The target is a bacterial glutaredoxin, with the sequence: MPQIEIYTQPGCPYCIRAVGLLESKKVDFKEINAPRGTKEREESIERSGGRTTVPQVFVDGQLIGGCDDLMALERQGQLDAKLGLG

The starting binder is a nanobody (VHH), with the sequence: ELQLVESGGGLVQAGGSLTVSCAASGRALSEYLMAWSRQAPGKERELVAGILISGRTFYADTVKGRFTISRDNAKNTLYLQMNSLKPEDTAMYYCAAKDQYSDDPRDRFEYWGQGTQVTVSG

Computed backbone of the complex, before any changes:
């Protein structure tokens, strides 16, 4: 039900881990290819309020964070709730 | 090496307007993601507005619609126009810059000015 978006770039190890975590949760999400110098990277920077790195994950338009933020949420048992999983 | 000096702070009544400026030297500010950050006494520093190399801008929700960031590349100067000021906007305002292409996972601003005080009474 929630709209999940993740900004990534090819060959990014943090992106691979974050995508893998989302896939393990079996949620639908949109992966947005955002290499440096692209409009999509600038969108990620703008929407995150100034974060220049990828990945960046949004749920219903709200930033939940990058790879480390997702891993922290998972470790704390909070990621499922953020993703709309019961 | 980029150096940043803010000016234009002062005392203003609630509902008023004020523009703060940031003069850059050593490097062109157009090469950086430029931003304004603010810190009230006893509070955490808050990023309020930024401008990307392309000229795209972003704002914190707390200032959206009231503050406008802009730059004049010919004068190498960054501006923050603040309208409809509230007592909650009272803070030291800092100009900041970072490499828009940085891979640093800490994602911190690398260059900072000394700040200019904005005080909103009422």
């Amino acid at each position: 039900m929630p709209q999940i978006e993740i900004y990534t770039q090819p060959g990014c190890p943090y992106c691979i881990r974050a995508v893998g975590l989302l896939e393990s949760k079996k949620v639908d999400f949109k992966e947005i290819n955002a290499p440096r110098g692209t409009k999509e990277r600038e969108e990620s920077i703008e929407r995150s309020g100034g974060r220049t790195t990828v990945p960046q994950v949004f749920v219903d338009g709200q930033l939940i964070g990058g790879c480390d933020d997702l891993m922290a949420l998972e470790r704390q048992g909070q990621l499922d709730a953020k993703l709309g999983l019961g | 090496e980029l150096q940043l000096v803010e000016s234009g702070g002062g005392l203003v009544q609630a509902g008023g307007s004020l523009t703060v400026s940031c003069a850059a030297s050593g490097r062109a500010l157009s090469e950086y993601l430029m931003a304004w950050s603010r810190q009230a006494p006893g509070k955490e520093r808050e990023l309020v507005a930024g401008i990307l190399i392309s000229g795209r801008t972003f704002y914190a929700d707390t200032v959206k619609g009231r503050f406008t960031i802009s730059r004049d590349n010919a004068k190498n100067t960054l501006y923050l126009q603040m309208n409809s000021l509230k007592p909650e906007d009272t803070a030291m305002y800092y100009c900041a810059a970072k490499d828009q292409y940085s891979d640093d996972p800490r994602d911190r601003f690398e260059y900072w000015g000394q700040g200019t005080q904005v005080t909103v009474s009422g």

The site on the target combines a helical stretch, where Ile45 lies beside the acidic Glu42, Glu43 and Glu46, with the loop from Gly49 to Thr53 and a second loop bearing Arg36. Residues are numbered sequentially along each chain, not by an antibody scheme.

In the starting design, the binder's CDR2 sets Leu52, Ser54 and Arg56 against the helix, and Phe58 against target Gly49 and Gly50. From CDR3, Gln100 meets Ile45, Lys98 and Asp107 hydrogen-bond to Gly50 and Thr52 respectively, and Asp103 forms a salt bridge with Arg36.

Each round makes one change to the incumbent, the best design so far, and is judged against it. All structures and binding outcomes described here are computational predictions, not measurements.

## Round 1: Leu52Met

The change Leu52Met, in CDR2, is computed to be favorable. Leucine rests against target Glu42 and Ile45; methionine keeps both and also reaches Glu46. Elsewhere in the binder, Arg56 gains a salt bridge to Glu42, Phe58 meets Ile45, and Asp107 hydrogen-bonds to Thr53. The flexible, unbranched side chain may let the surfaces settle closer together. This variant becomes the incumbent.

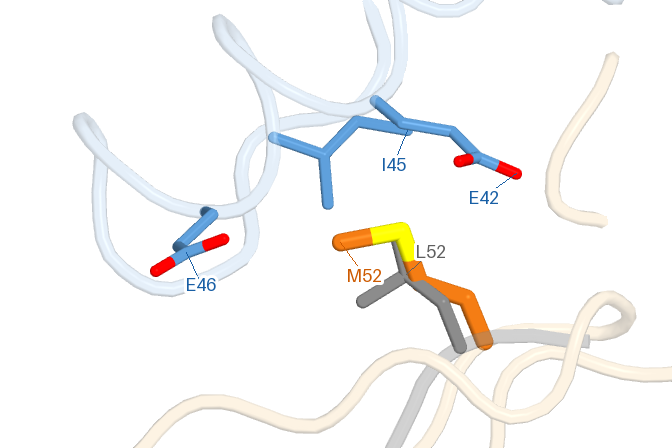
Leu52Met is shown with the old side chain in gray, the new one in orange, and target Glu42, Ile45 and Glu46 in blue. The close-ups each come from a single predicted structure, whose polar contacts are dashed; the description keeps to bonds found in a majority of the models.

## Round 2: Met52Arg

With Met52Arg, computed binding goes down sharply. Methionine lies across target Glu42, Ile45 and Glu46, whereas the arginine variant cannot be placed reliably, so its contacts are unknown. The nearby glutamates might seem to invite a positive charge, but burying a large charged group beside Ile45 is plausibly too costly. Met52 stays.

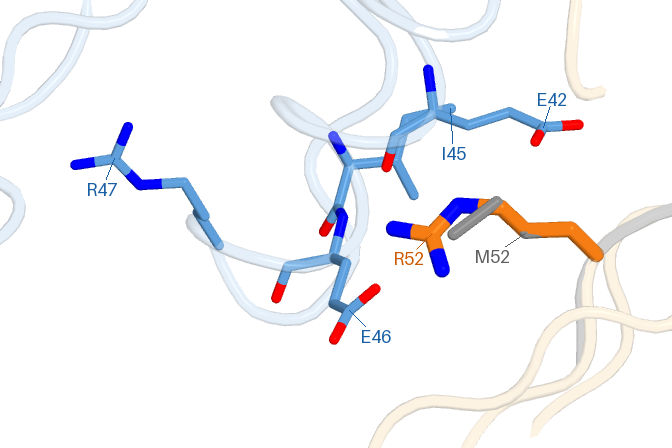
Met52Arg is laid onto the incumbent's pose beside target Glu42, Ile45, Glu46 and Arg47.

## Round 3: Phe58Thr

Phe58Thr, also in CDR2, is predicted to be severely damaging. The phenyl ring covers target Ile45, Glu46, Gly49 and Gly50. Threonine retains Glu46 and Gly49 and adds a hydrogen bond to the Glu46 backbone, but loses Ile45 and Gly50. Glycines leave the main chain exposed, and a broad ring probably covers such a surface much better than a small polar group.

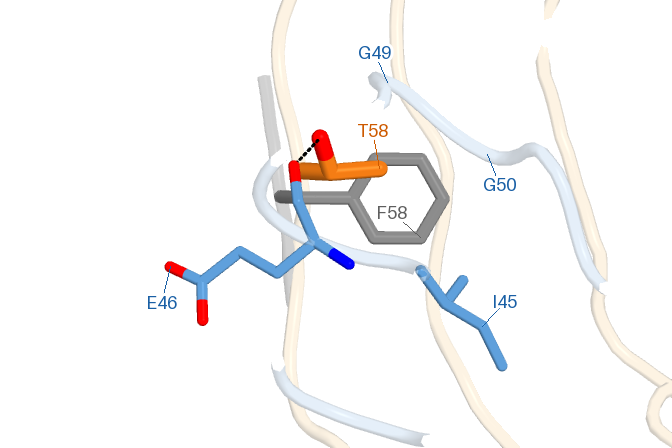
Phe58Thr appears with target Ile45, Glu46, Gly49 and Gly50.

## Round 4: Arg56Asn

The CDR2 variant Arg56Asn is expected to be a weaker binder. Arginine forms salt bridges with target Glu42 and Glu46, while asparagine only hydrogen-bonds to Glu42. The binder's Met52 also loses Glu46, Phe58 loses Ile45, and Asp107 loses Thr53. A long, positive side chain seems to suit this acidic face and may steady the contacts around it.

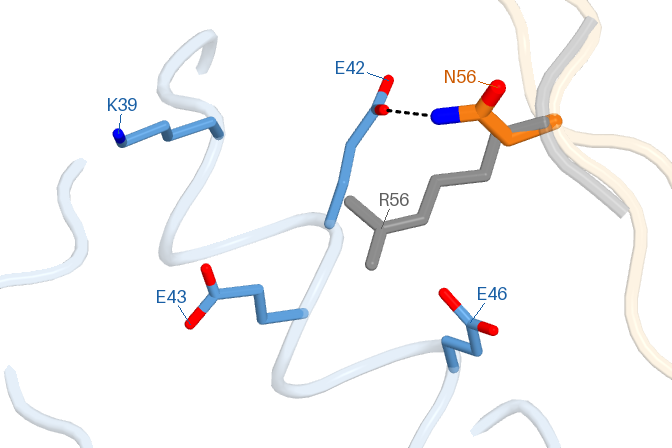
Arg56Asn is drawn with target Lys39, Glu42, Glu43 and Glu46.

## Round 5: Met52Thr

Met52Thr is predicted to be tolerated, leaving binding about level. Threonine gives up target Glu46 but still touches Glu42 and Ile45, and it hydrogen-bonds to Glu42, as the backbone of binder Ser54 now does too. These gains may offset losses elsewhere: the Arg56 salt bridge to Glu42, and the contacts of Phe58 with Ile45 and Asp107 with Arg51. The incumbent keeps methionine.

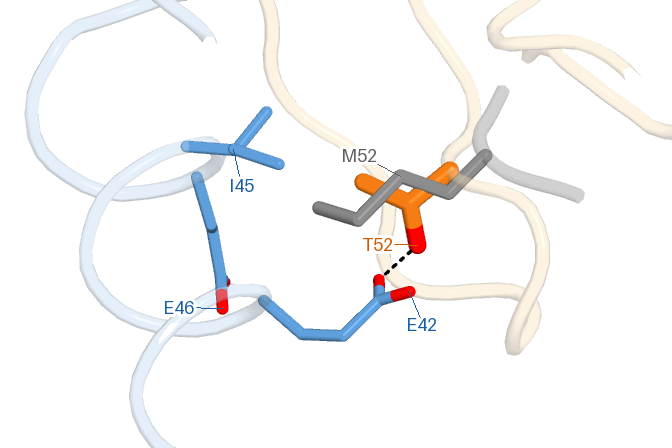
Met52Thr is seen beside target Glu42, Ile45 and Glu46.

## Round 6: Phe109Trp

Computed binding goes up with Phe109Trp, in CDR3. Phenylalanine has no persistent contact with the target, and tryptophan only grazes Gly50, while binder Arg56 gains contact with Glu43. So little direct contact hardly explains the result, though the larger ring may help support the conformation of CDR3. Trp109 is carried forward.

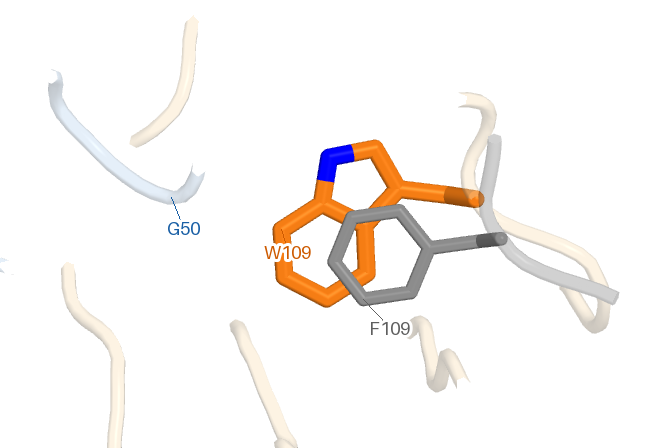
Phe109Trp is shown near target Gly50.

## Round 7: Ser102Tyr

Ser102Tyr, in CDR3, is computed to be unfavorable. Serine lightly brushes target Thr52 and Thr53, and tyrosine brushes Thr52 alone. Binder Asp103 even gains a hydrogen bond to Gln9 and a salt bridge to Arg41, so the contacts do not account for the decline. A bulky ring may simply fit this part of CDR3 poorly.

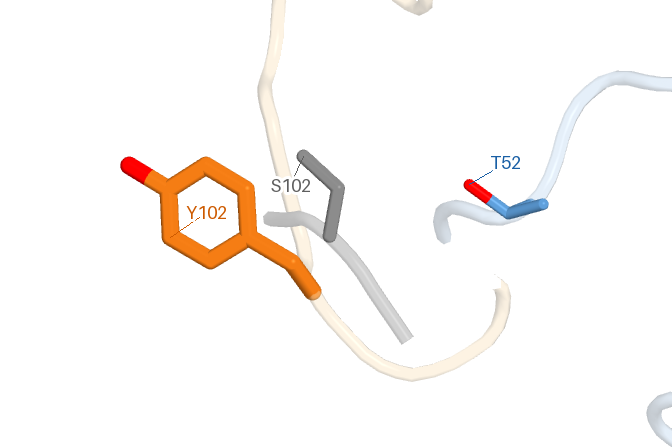
Ser102Tyr appears next to target Thr52.

## Round 8: Asp107Phe

The CDR3 change Asp107Phe is predicted to be damaging. Aspartate lies against target Arg51 and hydrogen-bonds to Thr52, including its backbone, and to Thr53. Phenylalanine spreads over Gly49, Gly50 and Arg51, but its ring can make none of those bonds. Added nonpolar contact appears to be a poor exchange for polar pairing with the threonines.

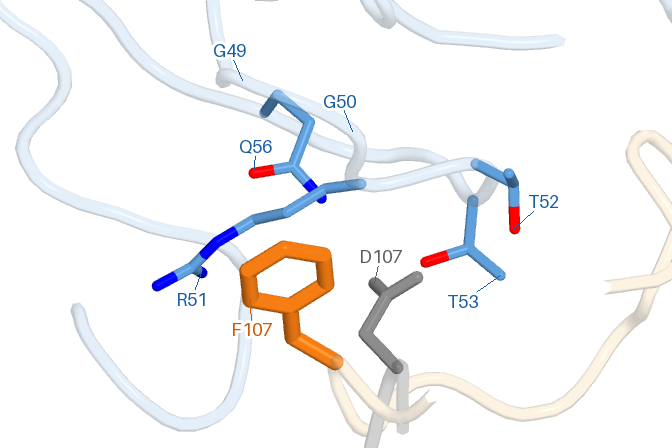
Asp107Phe is drawn with the target loop from Gly49 to Thr53 and with Gln56.

## Round 9: Asp107Asn

Asp107Asn is predicted to be advantageous. Asparagine preserves the aspartate's contacts with target Arg51, Thr52 and Thr53 and adds a hydrogen bond to the Thr53 backbone. The backbone of binder Ser102 also bonds to Thr52. An amide has nearly the shape of a carboxylate, but it can donate hydrogen bonds and is cheaper to withdraw from water, which may explain the gain. Asn107 joins the incumbent.

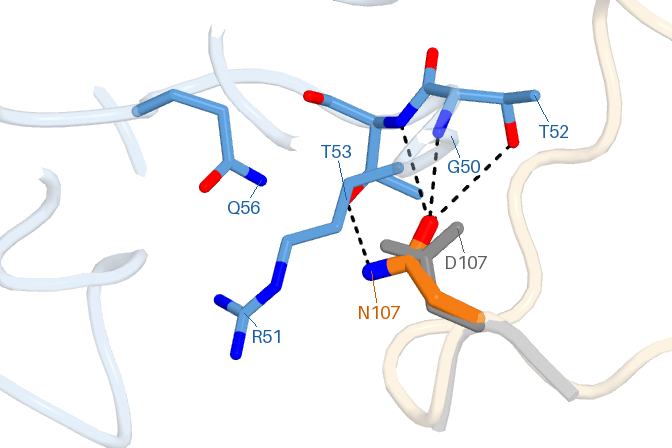
Asp107Asn is seen with target Gly50, Arg51, Thr52, Thr53 and Gln56.

## Round 10: Asn107Gly

The Asn107Gly variant is expected to be a much weaker binder. Without a side chain, the position loses its contact with target Arg51 and its hydrogen bonds to Thr52 and Thr53, and nothing lasting replaces them. This suggests that asparagine anchors CDR3 to the target loop, although the flexibility of glycine could add to the penalty.

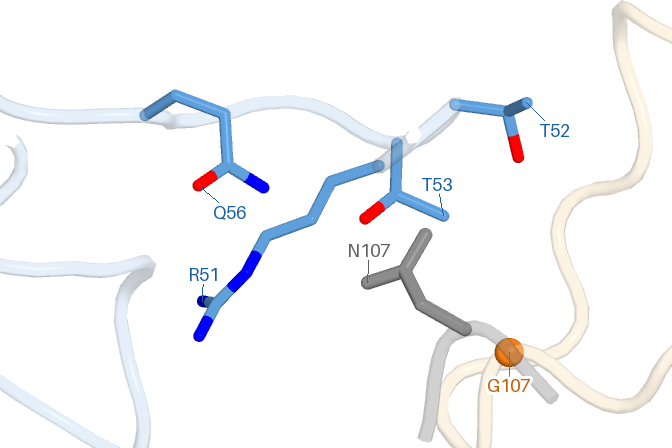
Asn107Gly is shown with target Arg51, Thr52, Thr53 and Gln56.

## Round 11: Asn107Tyr

Computed binding goes down with Asn107Tyr. Tyrosine still leans on target Arg51, but the hydrogen bonds to Thr52 and Thr53 disappear. Its hydroxyl presumably sits too far from the main chain to stand in for the compact amide. As with phenylalanine, an aromatic ring does not seem to make up for those bonds.

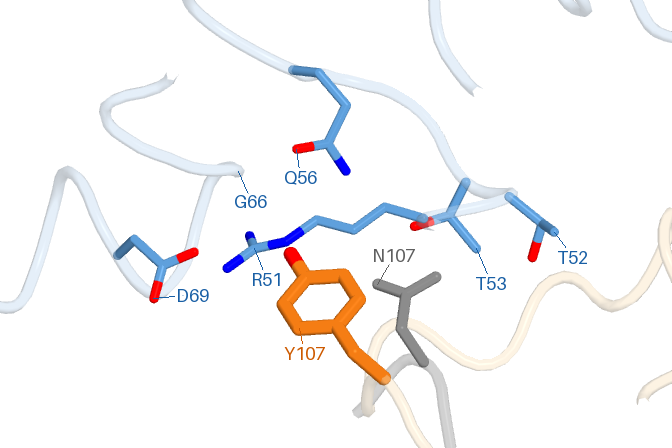
Asn107Tyr appears among target Arg51, Thr52, Thr53, Gln56, Gly66 and Asp69.

## Round 12: Gln100Thr

Gln100Thr, in CDR3, is computed to be strongly unfavorable. Glutamine reaches target Ile45, whereas the shorter threonine makes no sustained contact. Binder Lys98 trades its hydrogen bond to the Gly50 backbone for one to Thr52, Ser102 loses its bond to Thr52, and Asn107 loses one to Thr53. The spread of these effects suggests that glutamine also helps hold CDR3 in register.

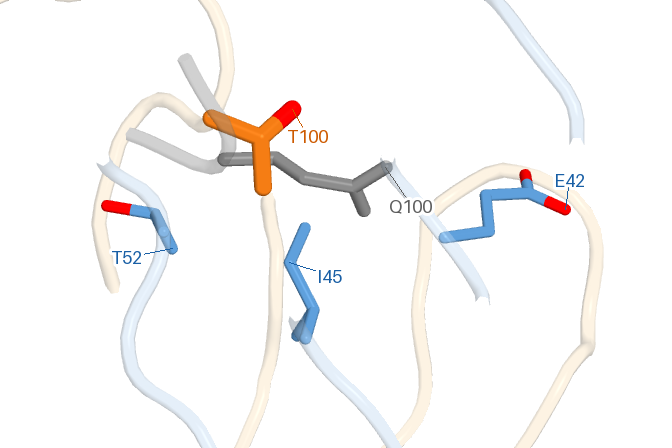
Gln100Thr is drawn beside target Glu42, Ile45 and Thr52.

## Round 13: Ser102Ala

With Ser102Ala, computed binding is essentially unchanged. Serine now hydrogen-bonds to target Thr52 through its own backbone, and alanine does the same. The hydroxyl therefore seems dispensable so long as the residue stays small. The incumbent retains serine.

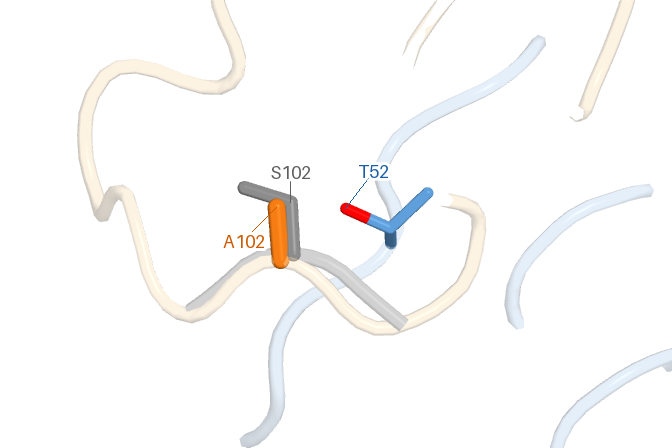
Ser102Ala is shown with target Thr52.

## Round 14: Asp103Thr

The CDR3 variant Asp103Thr is expected to be a stronger binder. Aspartate forms a salt bridge with target Arg36, while threonine only skims Arg36 and Thr53, so the contacts offer no clear explanation. A salt bridge can return less than it costs to desolvate and immobilize its partners, and that may apply here. Thr103 is carried forward.

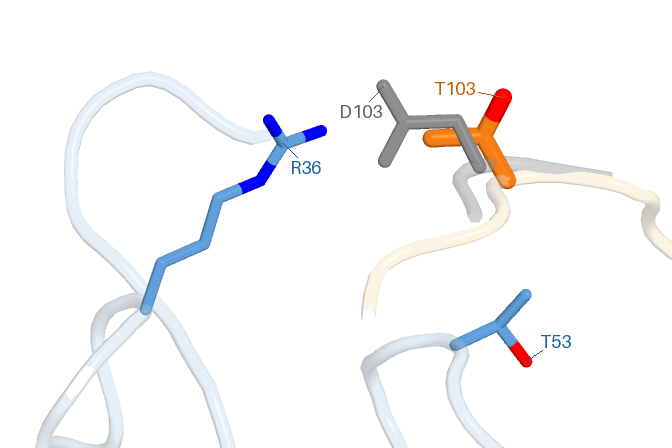
Asp103Thr is seen with target Arg36 and Thr53.

## Round 15: Lys98His

Lys98His, at the start of CDR3, is predicted to be highly damaging. Lysine lies along target Thr52 and hydrogen-bonds to the Gly50 backbone. The histidine variant yields no trustworthy model of the complex, so new contacts cannot be assigned. A shorter, mostly neutral ring probably cannot reproduce the reach of lysine toward that carbonyl.

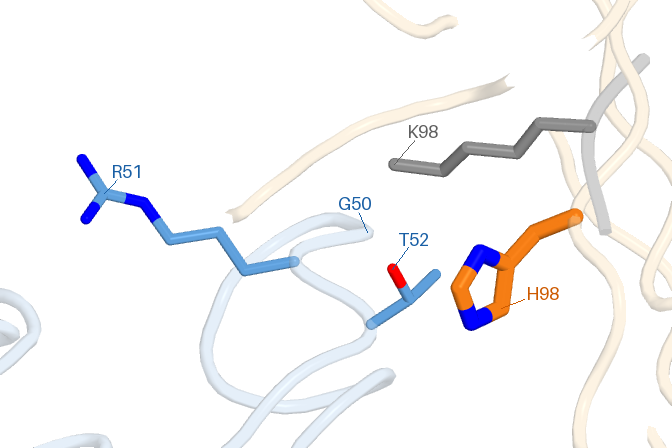
Lys98His appears with target Gly50, Arg51 and Thr52.

## Round 16: Ser102His

Ser102His is computed to be unfavorable. The backbone hydrogen bond to target Thr52 is lost, histidine finds no stable partner, and neighboring binder Tyr101 loses contact with Arg41. Taken with the tyrosine and alanine variants, this suggests that position 102 is better served by a small residue than by a ring.

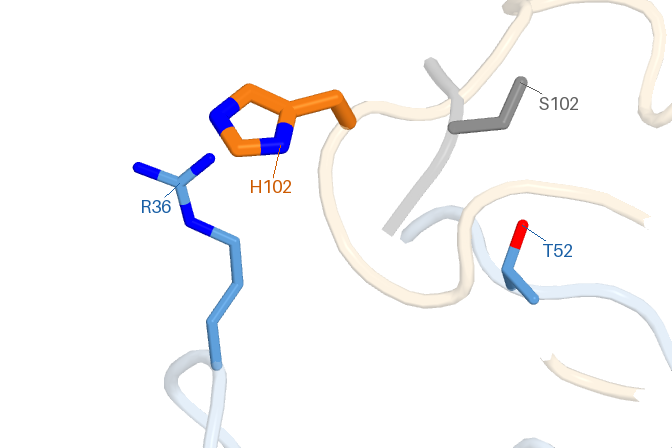
Ser102His is drawn near target Arg36 and Thr52.

## Round 17: Asn107Asp

Computed binding goes down when Asn107Asp restores the starting residue. Aspartate keeps the asparagine's contacts, including those with the backbones of target Thr52 and Thr53, and even adds a hydrogen bond to Thr52. The contacts thus do not explain the loss. The result agrees with round 9, however, and may reflect the cost of partly burying a charge.

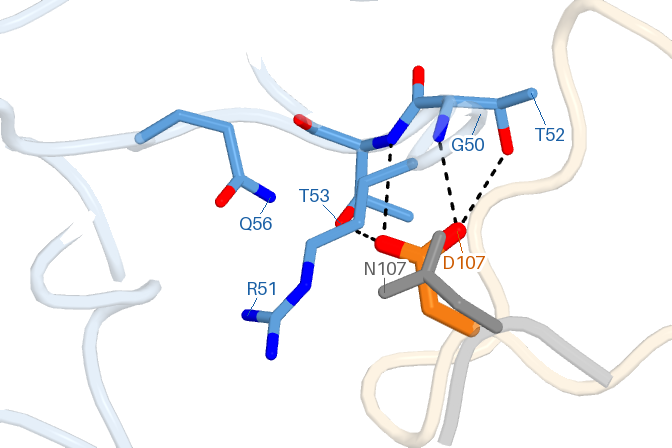
Asn107Asp is shown with target Gly50, Arg51, Thr52, Thr53 and Gln56.

## Round 18: Met52Asn

The Met52Asn variant is expected to be a weaker binder. Asparagine touches target Glu42 but loses Ile45 and Glu46, and binder Arg56 loses its hold on Glu42 and Glu43. New contacts from binder Leu33 to Ile45 and Gln100 to Glu42 apparently do not compensate. Leucine, methionine and threonine all offer Ile45 a nonpolar group, which may be what asparagine lacks.

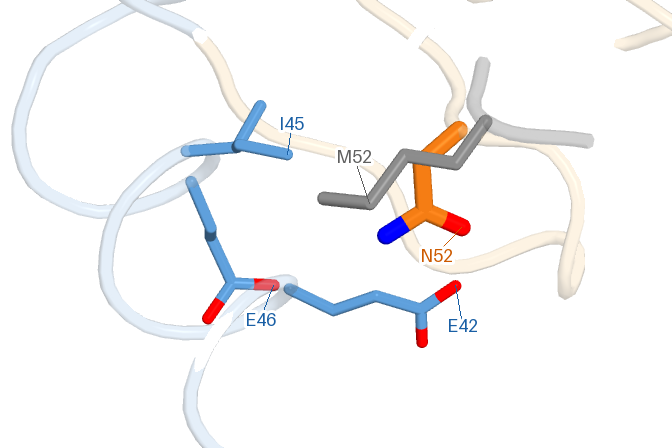
Met52Asn is seen beside target Glu42, Ile45 and Glu46.

## The resulting design

The best design overall carries Leu52Met, Asp103Thr, Asp107Asn and Phe109Trp. It is expected to be a much stronger binder than the starting nanobody, and its interface is modelled with confidence.

Its sequence is: ELQLVESGGGLVQAGGSLTVSCAASGRALSEYLMAWSRQAPGKERELVAGIMISGRTFYADTVKGRFTISRDNAKNTLYLQMNSLKPEDTAMYYCAAKDQYSTDPRNRWEYWGQGTQVTVSG

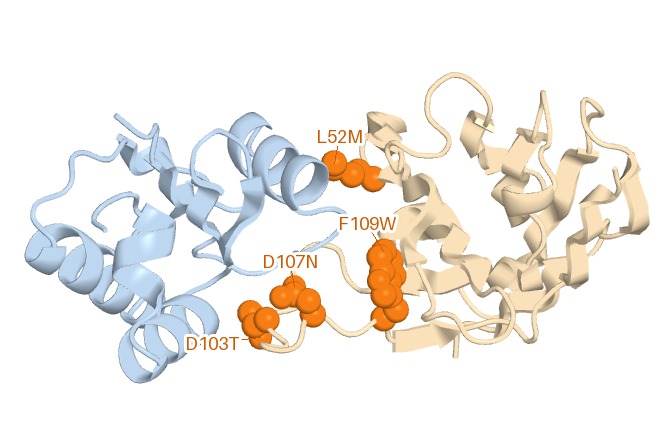
The whole final complex shows the target in pale blue and the binder in pale orange, with side chains that differ from the start as orange spheres.

Against the target's helix, the predictions favor nonpolar cover for Ile45 and a positive partner for Glu42 and Glu46. On the binder, this means methionine at 52, with threonine about as good, arginine at 56, a phenyl ring at 58 extending over Gly49 and Gly50, and the reach of glutamine at 100. Ser54 bonds to Glu42, and Tyr101 engages Arg36, Gly37 and Arg41, but no variant tests either position.

Along the target's Gly50 to Thr53 stretch, the predictions favor well-placed hydrogen bonds, from binder Lys98, the backbone of a small residue at 102, and a compact, neutral amide at 107. They also prefer threonine at 103 and tryptophan at 109, although neither makes much direct contact. They weigh against arginine or asparagine at 52, the shorter replacements tried at 56, 58, 98 and 100, rings at 102, and aspartate, glycine or an aromatic side chain at 107.